Antibody substitutions against a halobacterial output domain

The target was a Halobacterial output domain-containing protein from Haloferacales.

Target sequence: MTNSKVRDGRVAAQIQRTHVGGYQTSCGTEKPSTAVVLAVAKIIGTDPLALPQLAGTIDPDALDSIITNGDGDAQVTFGYASCDITVTNDKEIRIITNSE

Starting antibody Fv, with heavy chain (HC) and light chain (LC) each numbered sequentially: VH: DVQLQESGPSLVKPSQTLSLTCSVTGDSITSDYWSWIRKFPGNRLEYMGYVDDDGDTDYNPSLKSRISITRDTSKNQYYLDLNSVTTEDTATYYCANNDFDYWGQGTLVTVSA VL: DIVLTQSPATLSVTPGNSVSLSCRASQSVLKYLHWYQQKSHESPRLLIKFVSRSLSGIPSRFSGSGSGTDFTLSINSVETEDFGMYFCQQNFNLLLTFGGGTKLEIK

Predicted structure:
């Protein structure tokens, strides 16, 4: 399963393409805010430092707090870097790019 | 332009293995995920599984004990093997890419004694 | 498994009129809901992905809406080539499931 694909160490684990053009990954050992930026950079194929600051879209500390400390079925959906992002309380990140 | 074509037998006997081939042209099978979907009489669609760009697979749990999806990158083909078939496996079988925007024409497989 | 329930099972319409097809999920699939058309003796054709994003070449009379558990495919001014089966499909989790379909037929 995922071990045949070398896990990218400190970043969210393997990014799996989902059917119909989506992407899914987990936060791994990173905070949700950091994991989002790293995942989007990998999907787009750019340096994370070349992306817009996440803080310009959503408060990173608030995102981290909601997901880490939230009750039950907490999830946060927002747009970032021309992607639709959903982070759920199980620390899964789902990404839909806005280009076909 | 990506094109997919299913091929294989149209009639399989119960307890045998159903084996199908999907031939892909217009793209390399190592650049995408490739799926099998089937449509039963009565219009019910069932996702069966995929093989990914690294050759790893994931299967519908209801089929996991009987299904195998493999590929041959040199022929640009991927395959479905479904073991121990019964008449309930009678369906039209489709191959499709990961985005489900390219499908084969489908091949009807009848399982009958 | 996430069950998708489509209603009605059959929808009869006079060309030129507008219709709405319903898909209800047994749990939230967020926006991970897609629509297909399948005409007799053809393969399914992806019309709309992620609720409302039409694929290239799909007529503008097709549109999608909804979120979470309730989704709608709308067809404004149905044309004769639109008759056939319509399926919804979710990919919120790895086990993709399809709805049972709605048959759109001429009244």

Every structure and outcome here came from a computational prediction, and none was measured in a laboratory.

1. The first mutant combined HC S31→Y and HC N98→L. S31, in CDR-H1, only grazed target R17, while N98, in CDR-H3, hydrogen-bonded to target T18, H19 and V20. It scored below the starting design, which remained the running best. The antibody could not be placed reliably on the target. Losing the asparagine's polar side chain may have mattered, but neither substitution could be blamed individually.

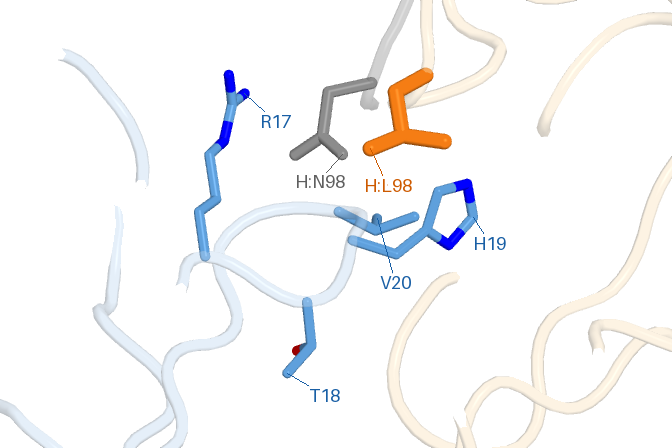
HC N98→L beside target R17, T18, H19 and V20, with the old side chain gray, the new one orange and target residues blue. Throughout, dashed lines are the polar contacts of just the one model drawn; only those that persist from model to model count as bonds in the text.

2. LC L30→Y replaced a CDR-L1 leucine that brushed target Q75 and T86. Predicted binding was improved, and this mutant became the running best. The tyrosine lightly touched the same strand residues and also T77, too small a difference to explain the gain.

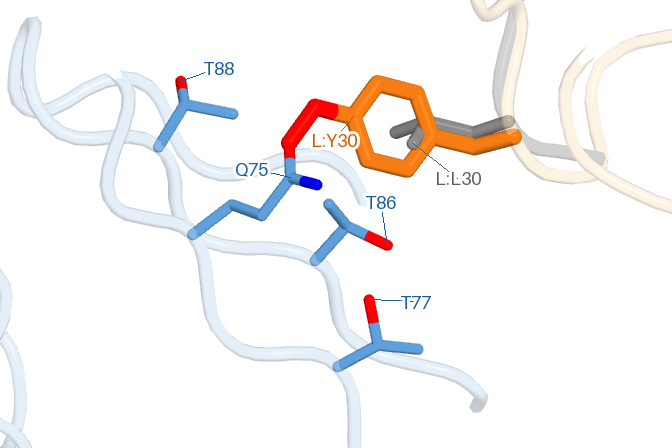
LC L30→Y with target Q75, T77, T86 and T88.

3. HC N98→F put an aromatic ring in place of the asparagine bonded to target T18, H19 and V20. The predicted effect was strongly positive, and the substitution was carried forward. F98 lay against target R17, T18 and H19 and kept a backbone hydrogen bond to H19, while neighboring HC D99 gained contacts with target V20. A broad ring covering this stretch was apparently worth more than the hydrogen bonds given up.

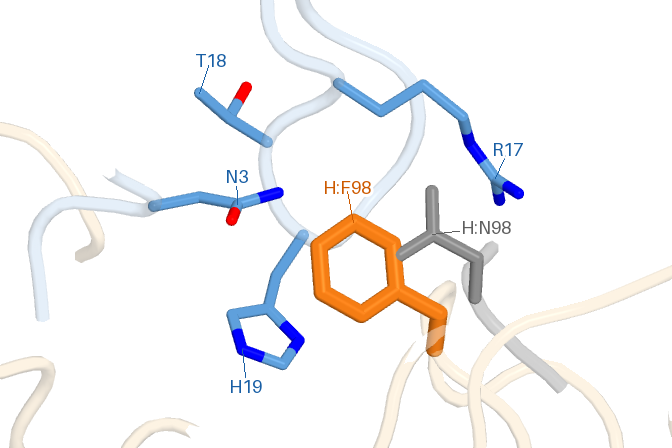
HC N98→F with target N3, R17, T18 and H19.

4. Next came LC F92→W in CDR-L3, where the phenylalanine rested on target R94 and hydrogen-bonded to it through the backbone. Predicted binding was essentially unchanged, so F92 stayed. Tryptophan preserved both interactions and also reached target T86 and T88. The site seemed to have room for a larger ring without rewarding it.

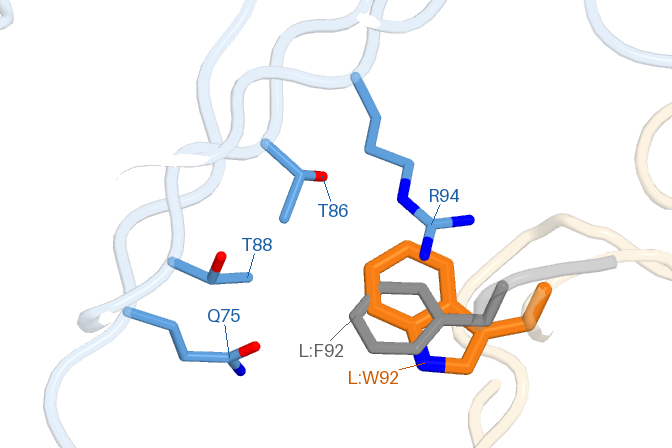
LC F92→W with target Q75, T86, T88 and R94.

5. This mutant paired HC D32→E with HC Y59→S. D32 formed a salt bridge with target R17, and Y59, in CDR-H2, had no lasting contact. Together they were predicted to weaken binding and were dropped. Glutamate kept the bridge and serine stayed clear of the target, but HC F98 lost its backbone bond to target H19. Either substitution might have shifted the loops around that residue.

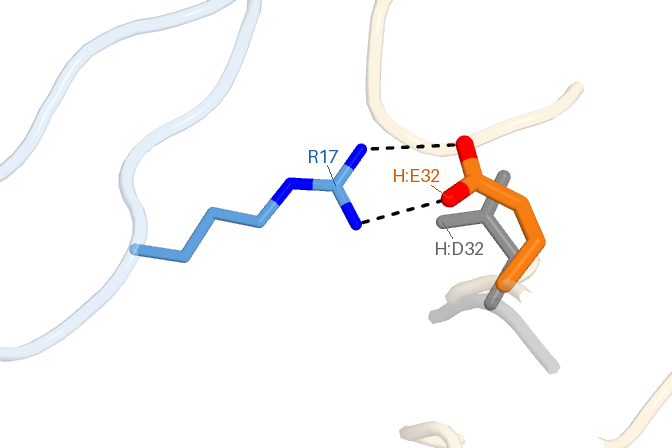
HC D32→E with target R17.

6. LC L96→R introduced a charge where a CDR-L3 leucine sat against target H19. The mutant scored far below the running best and was discarded. No dependable binding arrangement emerged. Since H19 was already surrounded by antibody side chains, a long, charged arginine probably fitted poorly into the space leucine had filled.

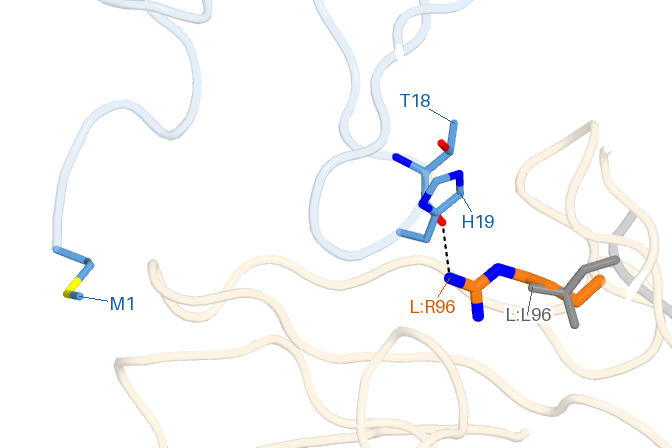
LC L96→R with target M1, T18 and H19.

7. LC L94→S changed a leucine in the same loop that had no consistent contact with the target. It was predicted to be harmless but brought no gain, and the running best stood. Serine made no stable contact either, suggesting that this side chain contributed little to the interface.

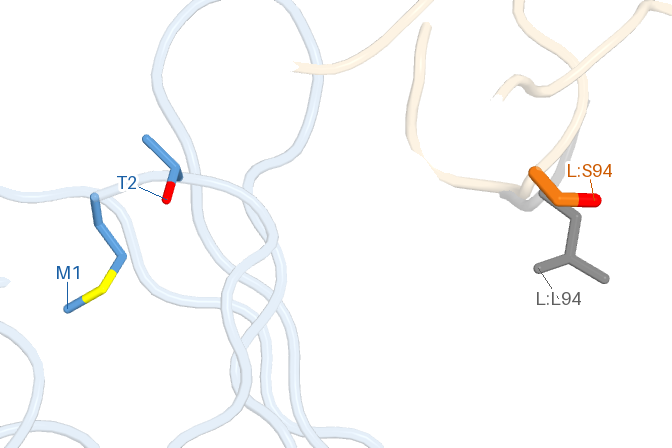
LC L94→S with target M1 and T2.

8. HC Y33→D and HC D53→Y were tested together. Y33, in CDR-H1, leaned on target R17, while D53, in CDR-H2, made no regular contact. The mutant scored about level with the running best and was not kept. D33 formed a salt bridge with R17, and Y53 stayed off the target. A hydrogen bond that LC Y30 had by then formed with target Q75 disappeared. Charge pairing may have compensated for the lost ring, although the partner substitution clouded that reading.

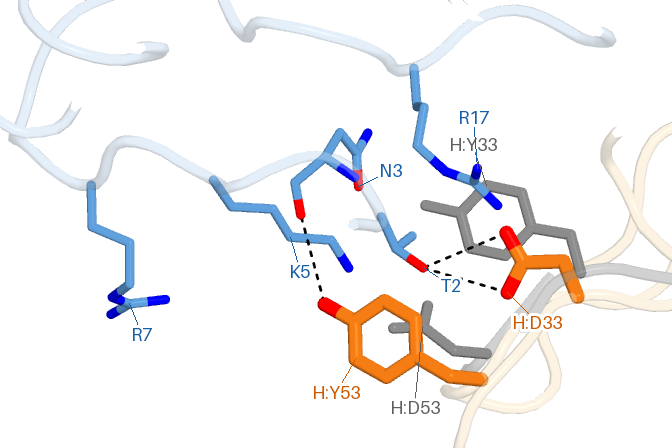
HC Y33→D and HC D53→Y with target T2, N3, K5, R7 and R17.

9. HC Y33→I removed the same tyrosine from target R17, this time alongside LC L95→F, at a CDR-L3 position without a persistent contact. Predicted binding was sharply reduced, and both were rejected. Neither new side chain engaged the target. HC F100 came off target H19 and LC Y30 lost its bond to Q75, despite some new light-chain packing. Isoleucine offered R17 neither a ring nor a charge, but the bulkier F95 could equally have disturbed the loops.

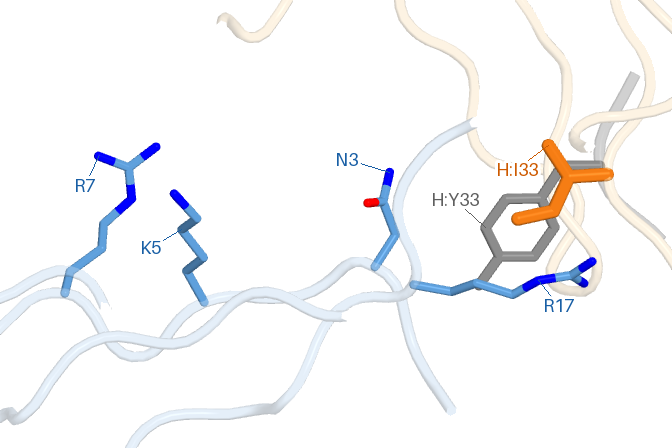
HC Y33→I with target N3, K5, R7 and R17.

10. HC D58→S removed a CDR-H2 charge that made no sustained contact with the target. The predicted effect was negative, so D58 remained. Serine was no more engaged, while farther away LC K31 gained packing on target I96 and LC Y30 lost its bond to Q75. These contacts gave no clear explanation.

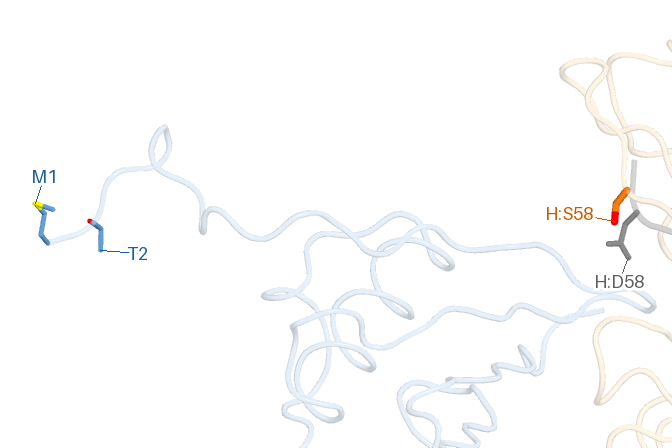
HC D58→S with target M1 and T2.

11. HC F98→V shrank the side chain spanning target R17, T18 and H19. This was predicted to be harmful, and phenylalanine was retained. Valine packed against H19 alone. New hydrogen bonds joined its backbone to target V20 and HC S35 to H19, but HC D99 lost its hold on V20. Greasiness alone seemed insufficient here without the ring's reach.

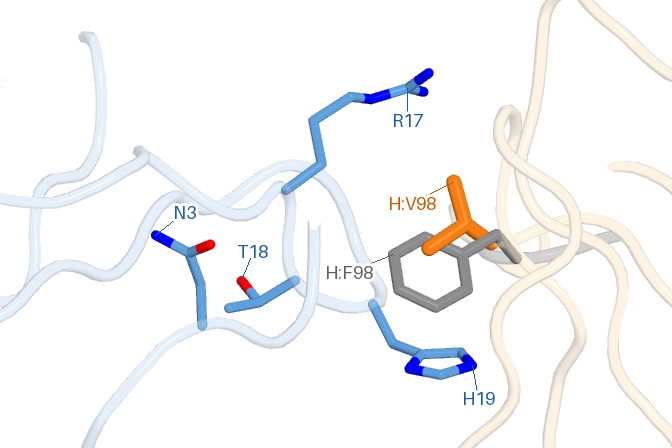
HC F98→V with target N3, R17, T18 and H19.

12. LC Y30→F removed the hydroxyl from a tyrosine that packed against target Q75 and hydrogen-bonded to it. Predicted binding barely moved, leaving the running best in place. Phenylalanine lay on target Q75 and T86, so the hydrogen bond appeared dispensable.

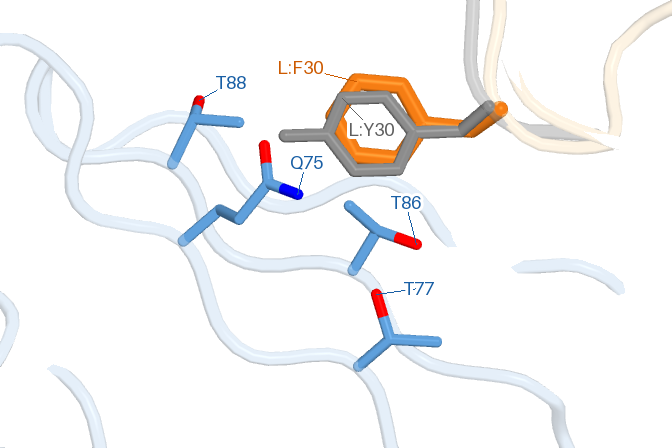
LC Y30→F with target Q75, T77, T86 and T88.

13. HC D99→N was combined with LC Y32→D. D99 formed a salt bridge with target R17 and bonded to the backbone of V20 and G21, while Y32, in CDR-L1, covered target R94 and I96. The pair scored below the running best and was set aside. N99 kept the backbone bonds but held R17 with only a hydrogen bond. LC D32 paired with R94 but no longer covered I96. The lost charge, the lost ring or both could have outweighed the new salt bridge.

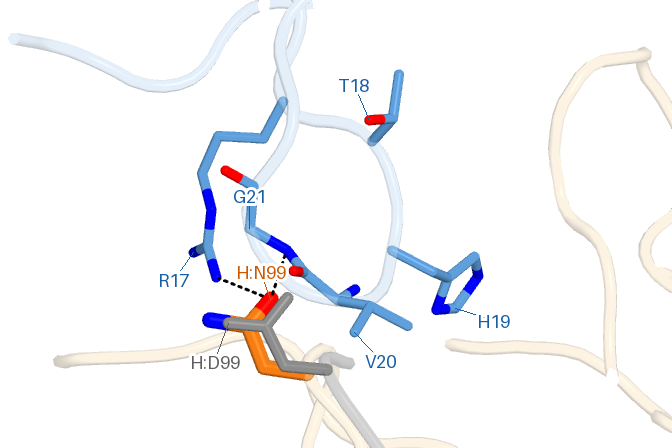
HC D99→N with target R17, T18, H19, V20 and G21.

14. LC K49→V shortened a framework lysine that lay against target V20. It was predicted to weaken binding greatly, and lysine stayed. Valine still touched V20, and the only contact lost was the bond from LC Y30 to target Q75, hardly enough to explain the drop. Lysine had paired with target E100 in the starting design, so its charge or length may have mattered.

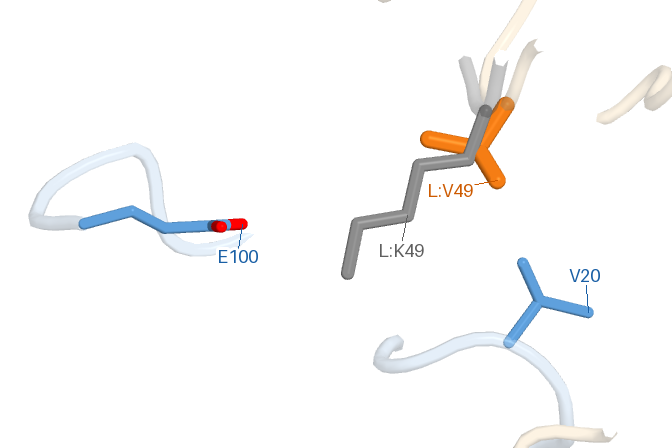
LC K49→V with target V20 and E100.

15. HC F98→T, replacing the ring over target R17, T18 and H19, came with LC F92→W, at the position resting on target R94. Predicted binding was reduced, and the running best held. W92 again extended to target T86 and T88. T98 made only backbone bonds, to H19 and V20, while HC Y33 lost contact with R17 and HC D99 with V20. Because W92 alone had been neutral, threonine was the likelier cause, presumably being too small.

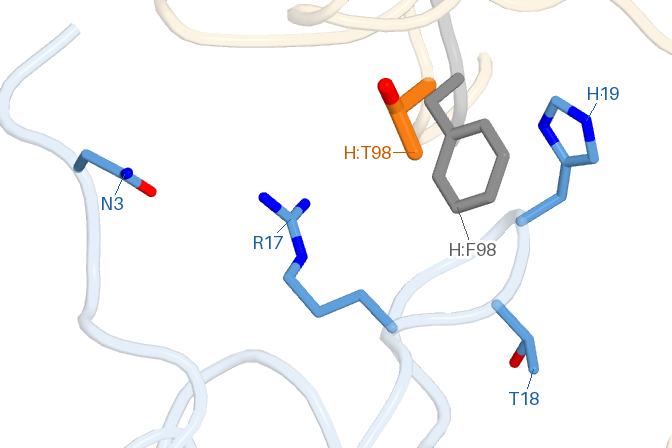
HC F98→T with target N3, R17, T18 and H19.

16. HC Y33→D was paired with LC Y30→V, exchanging the tyrosines that contacted target R17 and Q75, respectively. The mutant scored far above the running best and replaced it. D33 merely skimmed target N3, and V30 lightly touched Q75, T77 and T86. Elsewhere, LC S28 bonded to target Q75, HC F100 packed on V20 and LC K31 on I96, while HC D32 lost its bridge to R17 and HC D99 its backbone bonds to V20 and G21. Smaller side chains may have let the antibody settle differently, but neither substitution was tested alone.

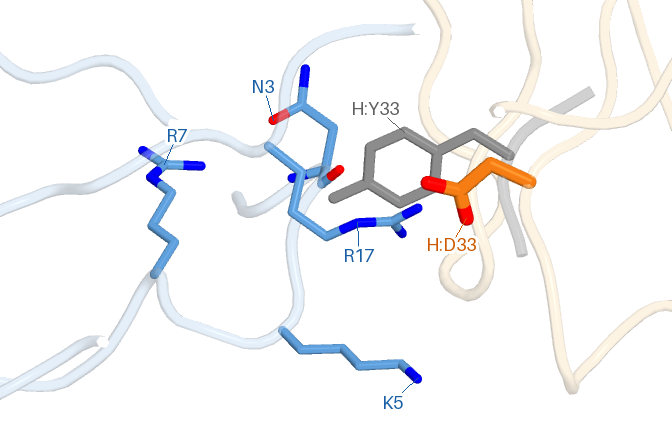
HC Y33→D with target N3, K5, R7 and R17.

That mutant was the best overall. It differed from the start by HC Y33→D, HC N98→F and LC L30→V, scored far above it, and had a confidently modelled interface.

Final sequence: VH: DVQLQESGPSLVKPSQTLSLTCSVTGDSITSDDWSWIRKFPGNRLEYMGYVDDDGDTDYNPSLKSRISITRDTSKNQYYLDLNSVTTEDTATYYCANFDFDYWGQGTLVTVSA VL: DIVLTQSPATLSVTPGNSVSLSCRASQSVVKYLHWYQQKSHESPRLLIKFVSRSLSGIPSRFSGSGSGTDFTLSINSVETEDFGMYFCQQNFNLLLTFGGGTKLEIK

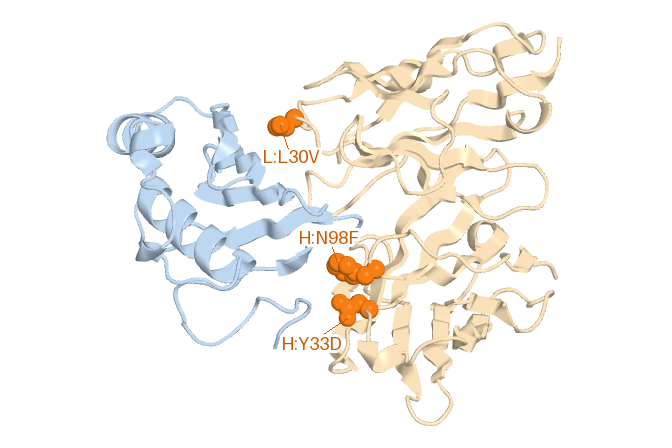
The final complex, with the target pale blue, the antibody pale orange and side chains differing from the start as orange spheres.

The predictions favored an interface centered on target R17 through G21. They preferred a broad aromatic side chain at HC 98, with HC Y47, Y50 and F100 and the uncharged LC L96 surrounding target H19. An acid at HC 99 paired with R17, and lysine at LC 49 lay beside V20. On the adjoining strands, aromatics at LC 32 and 92 covered target R94, and LC K31 and R53 paired with D84, though those two were never varied. HC D33 and LC V30 were favored as a pair.

The predictions argued against small side chains at HC 98, arginine at LC 96, valine at LC 49, and giving up HC D99 and LC Y32 together. Extra bulk at LC 92 earned nothing, and even a residue without a direct contact, HC D58, was better left alone.